# Fitting a nanobody to an archaeal acetyltransferase

A proline in a loop between helices is the landmark of this site on an archaeal GCN5-related N-acetyltransferase. Nearby lie acidic side chains and a surface rich in aromatic residues and methionine. The binder is a 120-residue nanobody.

Target sequence: MTLLKAERKDAAEISAMSCRMMHETYDGLLPGGAEETEYYCGRFATREAYEAMFDDHYVFWYIRDGDETVGFCAARVEGTMFQINKM

Starting nanobody: QVQLVESGGGLVQAGGSLRLSCAASGFAVKDNLMAWYRQAPGKQRELVAAIFPRGNIGYADFVKGRFTISRGNAKNTVYLQMNSLSVEDTAVYYCATFIPILGGILEAYWGQGTQVTVSS

A model of the two together, with the target as the first chain:
């Protein structure tokens, strides 16, 4: 697996990937199922939300397995936090 | 810190009523999904009722109009009014919430639970 640095212009693709992964994770967990997951996607995992993270010193990478993007991860410039999301 | 503390459980005769409370701290109940779950011995935890962030309410099919979820925003507390109780309602009742903490991640928080026992 390799990491490919993402750029601010990739925020829409990151958003779409994140919402897909949230559905896989939360549809069976949240009361209200997929409809409730979609509510959170549309508020906290939007293109604008990820653009704001880029503007707040987050760096994003796509996680690649050969030619396939299987997820993304992020870290803030302070170097103390990151999130790994996989499809 | 997010904390949920349930109270109001106890022993009640079949056909009776109980009101459960879930006192929340570290976040506002008015802005977040709040739910009641229950777990009987040897069974999986199951959803009972939820108030969604938009204010709409959902109930499990087995509730059949007997329970009412509500919230007291001034007291930062969620309630479950349980009427027409039967032995099948005997379980530990849990309050839960799901808090967004980083894009795409929801953190689940649970109370310690309160026991409801319905005798025939």
């Amino acid at each position: 697996m390799t990491l490919l640095k993402a750029e601010r212009k990739d925020a829409a693709e990151i958003s779409a990937m994140s919402c897909r992964m949230m559905h896989e994770t939360y549809d069976g967990l949240l009361p209200g199922g997929a409809e409730e997951t979609e509510y959170y996607c549309g508020r906290f995992a939007t293109r604008e939300a990820y653009e704001a993270m880029f503007d707040d010193h987050y760096v994003f990478w796509y996680i690649r397995d050969g030619d396939e993007t299987v997820g993304f991860c992020a870290a803030r410039v302070e170097g103390t936090m990151f999130q790994i999301n996989k499809m | 810190q997010v904390q949920l503390v349930e109270s109001g459980g106890g022993l009640v005769q079949a056909g009776g009523s109980l009101r459960l409370s879930c006192a929340a701290s570290g976040f506002a109940v008015k802005d977040n999904l709040m739910a009641w779950y229950r777990q009987a011995p040897g069974k999986q935890r199951e959803l009972v009722a939820a108030i969604f962030p938009r204010g709409n309410i959902g109930y499990a099919d087995f509730v059949k109009g007997r329970f009412t979820i509500s919230r007291g925003n001034a007291k930062n507390t969620v309630y479950l009014q349980m009427n027409s109780l039967s032995v099948e309602d005997t379980a530990v009742y849990y309050c839960a919430t799901f808090i967004p903490i980083l894009g795409g991640i929801l953190e689940a928080y649970w109370g310690q639970g309160t026991q409801v026992t319905v005798s025939s």

Numbering runs sequentially along each chain and follows no antibody scheme. The structures and binding effects described here, however plausible, are computed predictions and not measurements.

The landmark proline, target P31, is surrounded by binder L33 in CDR1, L47 in the framework, A50 and F52 in CDR2, and F98 in CDR3. Further along CDR3, P100 rests on target Y40 and F44. Each mutant is compared with the reference, meaning the best design so far, which at first is the starting nanobody.

## G104→I

Is G104→I, in CDR3, likely to harm binding?

Result: Yes, it is likely harmful. The glycine only grazes target S18, M22, Y26, F44, A45 and Y50, and with isoleucine the model finds no reliable binding arrangement. The space may be too tight for a branched side chain, or the loop may need glycine's flexibility.

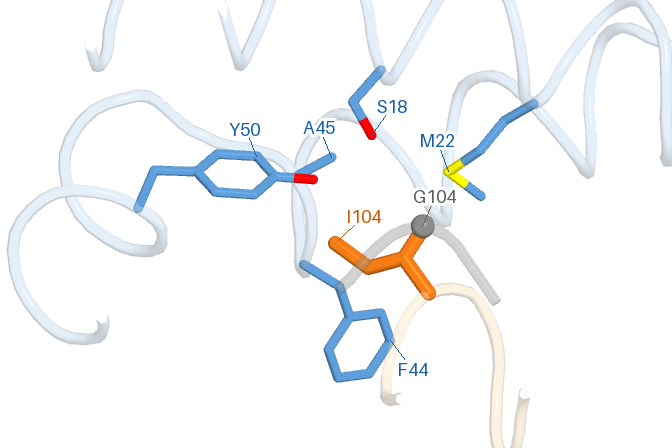
G104→I near target S18, M22, F44, A45 and Y50, with the old side chain gray, the new one orange and target residues blue. The close-ups each come from a single predicted structure, whose polar contacts are dashed; the text follows the consensus of the predictions, so the two can differ.

## L106→V

Is predicted binding up, down or flat after L106→V in CDR3?

Result: Down. Leucine lies against target Y26, L30 and Y40, and its backbone hydrogen-bonds to Y26. The mutant cannot be placed with confidence. Valine is also hydrophobic, but probably too short to span these residues.

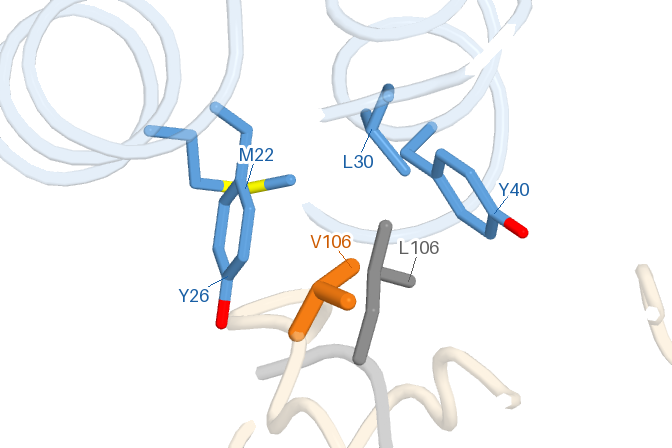
L106→V beside target M22, Y26, L30 and Y40.

## L106→N

In brief, what is the expected effect of L106→N?

Result: It is expected to diminish binding. Leucine's fit against target Y26, L30 and Y40 gives way to an uncertain complex. Asparagine has a similar size, which suggests that its polar amide is unsuited to this hydrophobic patch.

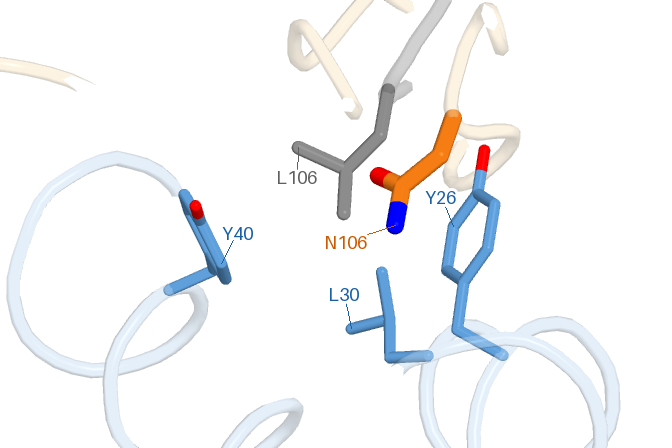
L106→N, laid onto the reference's pose, with target Y26, L30 and Y40.

## I105→L

Is I105→L, in CDR3, predicted to weaken or strengthen the association?

Result: To weaken it. Isoleucine makes only glancing contact with target Y26, yet its isomer leaves the nanobody's placement in doubt. The contacts do not explain this, though branching near the backbone may help shape the loop.

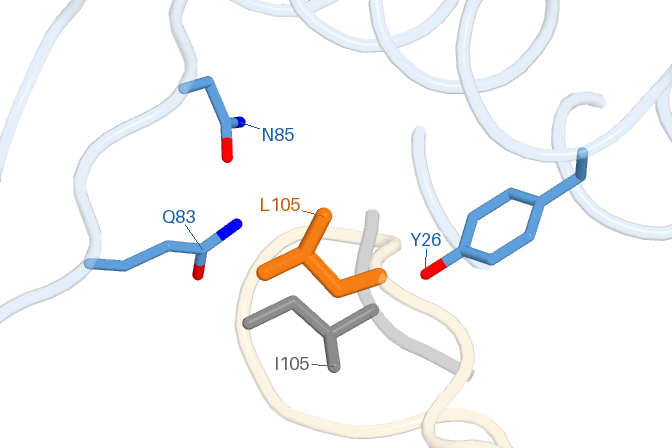
I105→L with target Y26, Q83 and N85.

## L102→P

Does L102→P, in CDR3, help or hurt predicted binding?

Result: Neither, so the reference stays. Leucine touches target M53 and Y58, whereas proline keeps M53 and adds a backbone hydrogen bond to target Q83. Elsewhere, binder G104 gains a backbone hydrogen bond to target Y50, and binder F98 loses contact with target P31. These gains and losses may roughly cancel.

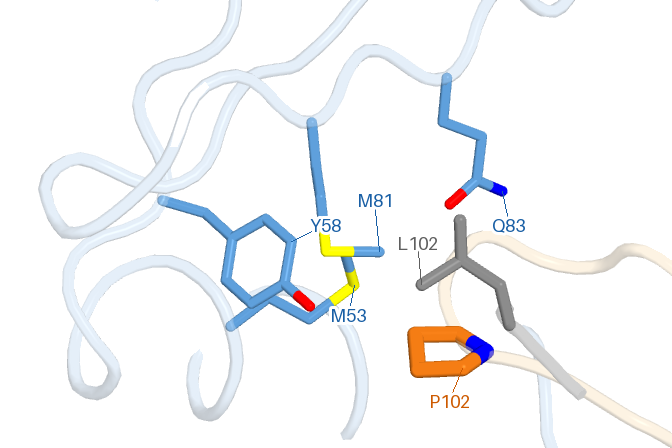
L102→P near target M53, Y58, M81 and Q83.

## F98→I

Is modelled binding gained or reduced with F98→I in CDR3?

Result: Reduced. The phenylalanine covers target L29, L30 and P31, and no convincing complex emerges with isoleucine. A smaller, branched side chain probably cannot replace the broad face of the ring.

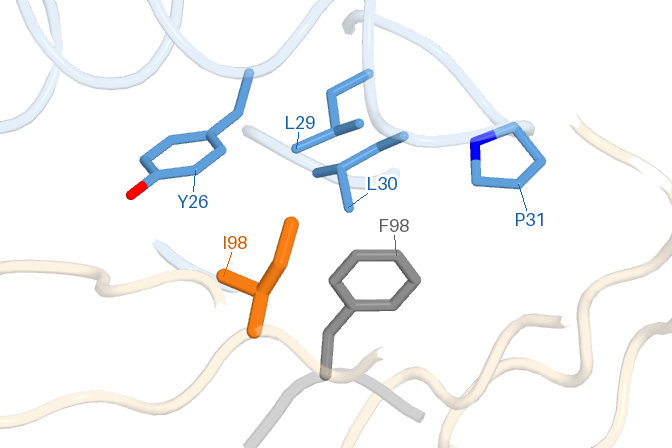
F98→I beside target Y26, L29, L30 and P31.

## A50→F

Is A50→F, in CDR2, likely to be harmful to binding?

Result: Yes, harm is predicted. Alanine sits directly against target P31, and the mutant has no dependable pose. With other binder side chains already gathered around that proline, there is probably no room for another ring.

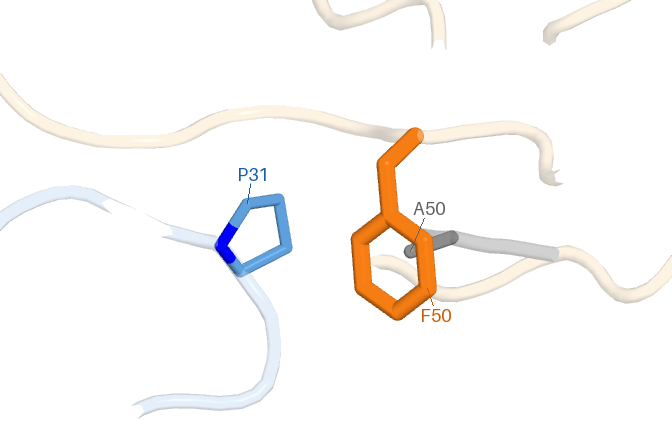
A50→F next to target P31.

## P53→M

Up, down or flat: where does computed binding go after P53→M in CDR2?

Result: Far up, and this mutant becomes the reference. Proline reaches only target Y39, while methionine keeps that contact and extends to target Y40 and F44. Its long, flexible, sulfur-containing side chain appears well suited to settling among aromatic rings.

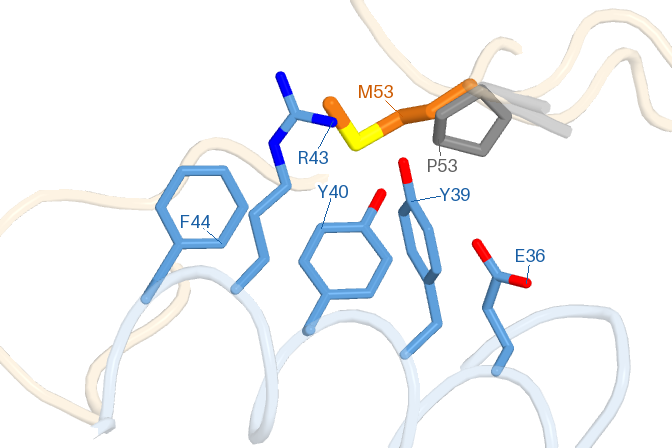
P53→M with target E36, Y39, Y40, R43 and F44.

## A50→F on the P53→M background

What effect is expected from A50→F with binder M53 in place?

Result: It is expected to diminish binding greatly. Alanine still meets target P31 in the reference, and phenylalanine again leaves the complex unresolved. The methionine apparently does nothing to relieve the likely crowding.

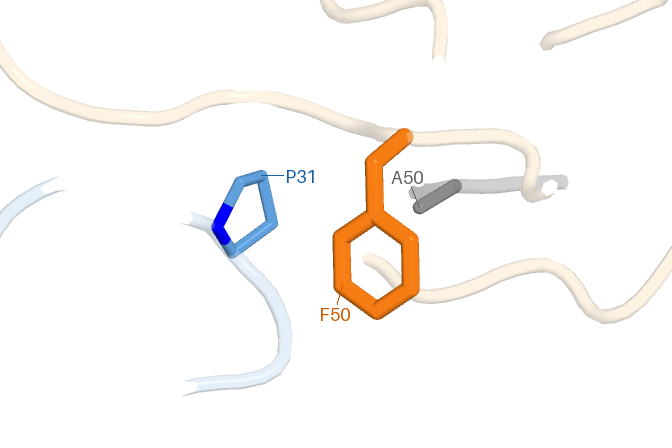
A50→F and target P31.

## L106→F

Does L106→F weaken or strengthen the modelled association?

Result: It weakens it severely. In this reference, leucine contacts target M22 as well as Y26, L30 and Y40, and retains its backbone hydrogen bond to Y26. Phenylalanine yields no trustworthy pose, suggesting that hydrophobicity is insufficient without a matching shape.

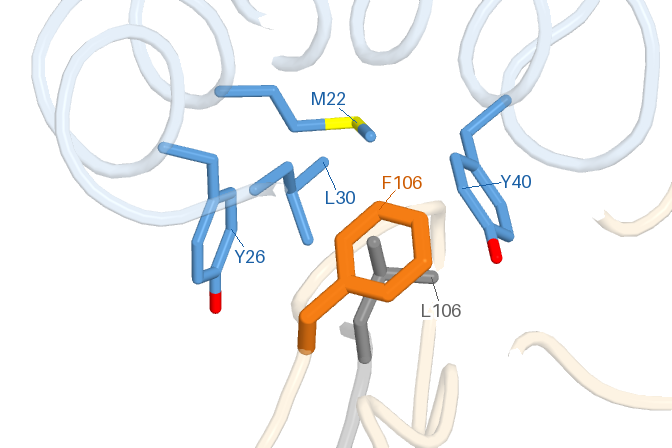
L106→F among target M22, Y26, L30 and Y40.

## G103→S

Is G103→S, in CDR3, predicted to help or hurt?

Result: Neither, and it is not kept. Glycine skims target F44, A45, Y50 and M53. Serine hydrogen-bonds to the backbone of F44, leans on Y50 and bonds to that tyrosine through its own backbone. The new bonds may only repay the cost of taking polar groups out of water.

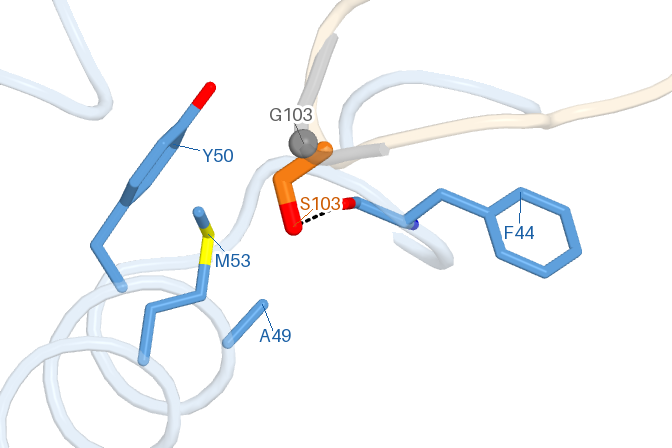
G103→S near target F44, A49, Y50 and M53.

## L106→W

Is predicted binding gained or reduced with L106→W?

Result: Sharply reduced. Leucine nestles among target M22, Y26, L30 and Y40, but the tryptophan mutant cannot be positioned reliably. Smaller, polar and larger replacements all fare worse, which points to a hydrophobic pocket of about leucine's size.

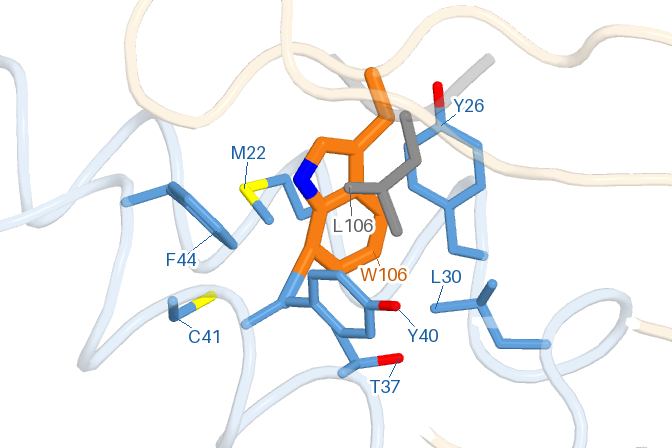
L106→W with surrounding target residues, including M22, Y26, L30 and Y40.

## F98→L

Is F98→L likely to damage binding?

Result: Yes, a large loss is likely. Phenylalanine spans target L29, L30 and P31, while leucine leaves the binding geometry uncertain. As with isoleucine, an aliphatic side chain seems a poor substitute for the flat ring.

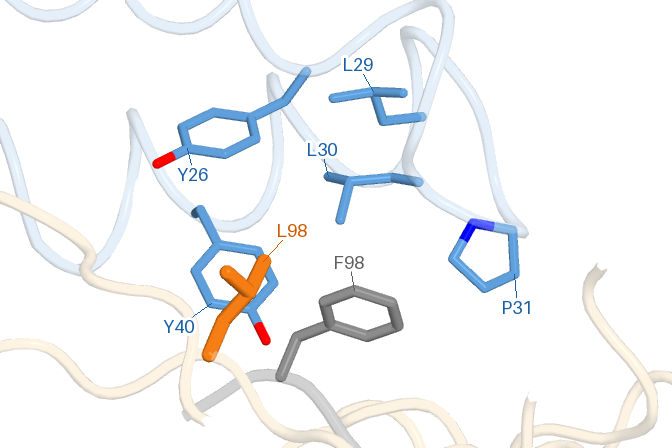
F98→L beside target Y26, L29, L30, P31 and Y40.

## F52→L

After F52→L in CDR2, is predicted binding up, down or flat?

Result: Up, and the change joins P53→M in the reference. Leucine touches the same target residues as phenylalanine: P31, G32 and E36. The differences lie elsewhere. Binder M53 and F98 gain backbone hydrogen bonds to target E36 and Y40, respectively, and binder R54 gains a salt bridge to target E35. Binder Y37 loses its hydrogen bond to the backbone of target L29. The smaller side chain may let neighbouring residues seat more closely.

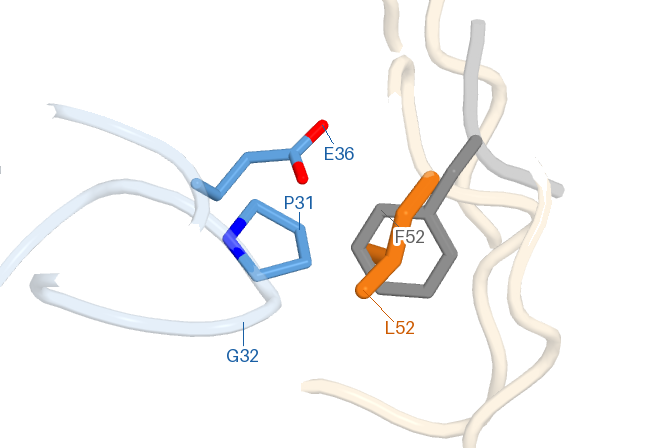
F52→L against target P31, G32 and E36.

## F98→P

Put briefly, how is F98→P expected to affect binding?

Result: It is expected to diminish binding greatly. Phenylalanine now rests on target L30 and P31, with a backbone hydrogen bond to target Y40. The mutant gives no credible complex. Proline removes the aromatic ring, restricts the backbone and lacks an amide hydrogen, any of which could matter.

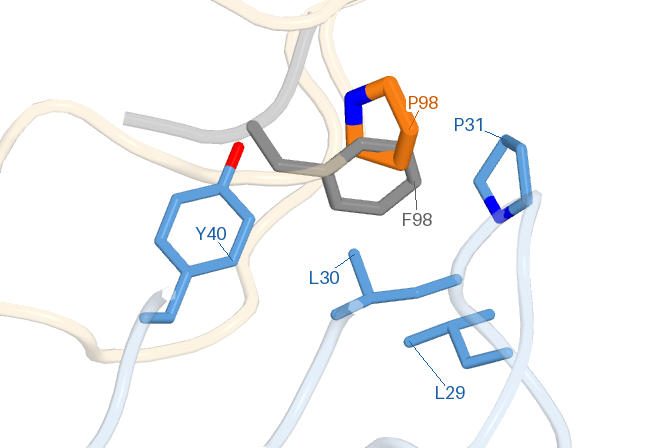
F98→P, laid onto the reference's pose, with target L29, L30, P31 and Y40.

## G103→D

Does G103→D weaken or strengthen the computed association?

Result: It weakens it. Aspartate turns glycine's faint contacts with target F44, Y50 and M53 into packing and adds a backbone hydrogen bond to Y50. However, binder G104 loses its own backbone bond to that tyrosine, and binder L102 loses contact with target Y58. Placing a charge against this largely nonpolar surface probably costs more than the packing returns.

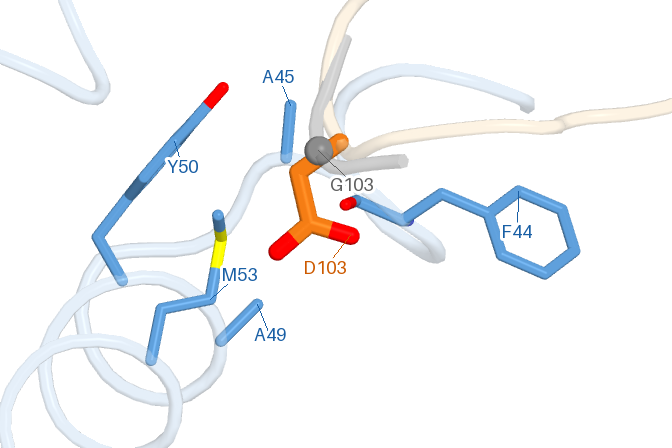
G103→D near target F44, A45, A49, Y50 and M53.

## R54→K

Does R54→K, in CDR2, help or hurt modelled binding?

Result: Neither, so arginine stays. It lies against target E35 and Y39 and forms salt bridges with E35 and E36. Lysine keeps only the Y39 contact, while binder M53 gains packing against target E36. The salt bridges may contribute little, or the new packing may offset their loss.

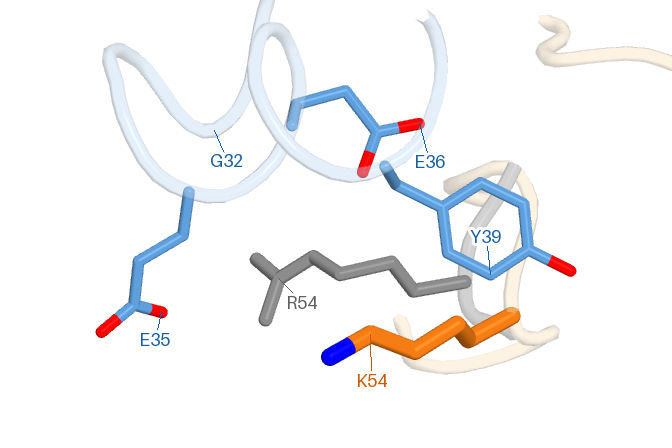
R54→K with target G32, E35, E36 and Y39.

## G103→P

Is binding predicted to be gained or reduced with G103→P?

Result: Gained, and this mutant becomes the reference. Where glycine hardly engages the surface, proline presses against target A49, Y50 and M53 and makes a backbone hydrogen bond to Y50. The gain comes even though binder L102 loses contact with target M53, Y58 and N85. Serine and aspartate also bond to Y50, so proline's advantage more plausibly lies in its nonpolar ring or in stiffening the loop.

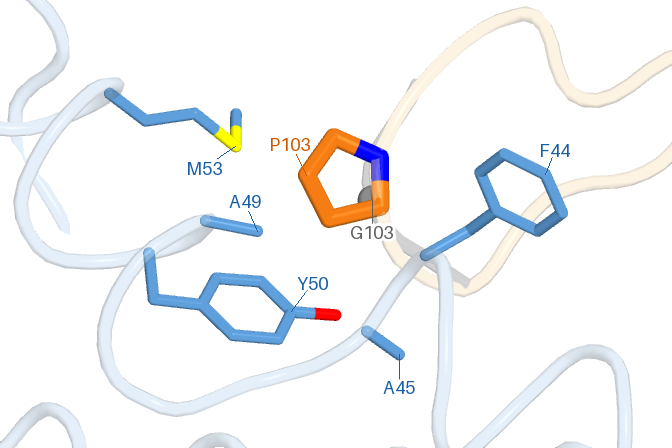
G103→P near target F44, A45, A49, Y50 and M53.

## F52→L + P53→M + G103→P

The best design overall carries F52→L + P53→M + G103→P. It is predicted to bind far better than the starting nanobody, and its interface is modelled with confidence.

Final sequence: QVQLVESGGGLVQAGGSLRLSCAASGFAVKDNLMAWYRQAPGKQRELVAAILMRGNIGYADFVKGRFTISRGNAKNTVYLQMNSLSVEDTAVYYCATFIPILPGILEAYWGQGTQVTVSS

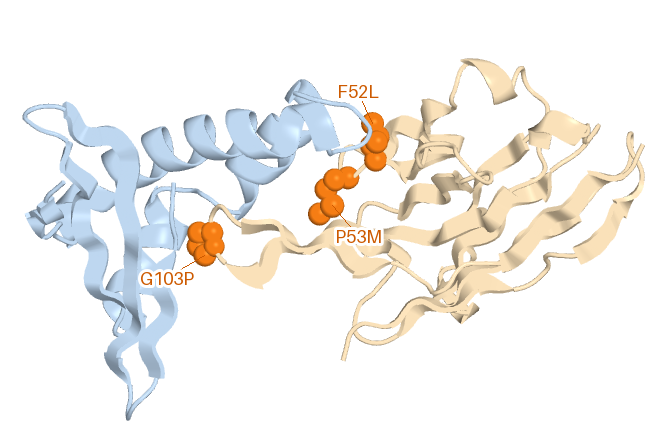
The whole final complex, with the target pale blue, the binder pale orange and the side chains that differ from the start as orange spheres.

## What this target wants from a binder

Around target P31, the predictions favor a close-fitting hydrophobic cradle made of binder L33, L47, A50, L52 and F98. Size matters differently at each position tested: 50 prefers small alanine to phenylalanine, 52 does better with leucine than with a ring, and 98 prefers its aromatic ring to isoleucine, leucine or proline.

On the target's helices, they favor nonpolar side chains of matching reach. Binder M53, the source of the largest predicted gain, extends across target Y39, Y40 and F44, with binder P100 on the same patch. Binder P103 covers target A49, Y50 and M53, and binder L106 fits among target M22, Y26, L30 and Y40. Backbone hydrogen bonds accompany this packing, while the salt bridges of binder R54 appear dispensable when lysine takes its place.

The predictions argue against bulk at binder positions 50 and 104, a negative charge at 103, leucine in place of I105, and a smaller, larger or polar replacement for L106. Added contacts alone do not ensure better predicted binding, so each side chain should match both the space and the chemistry it meets.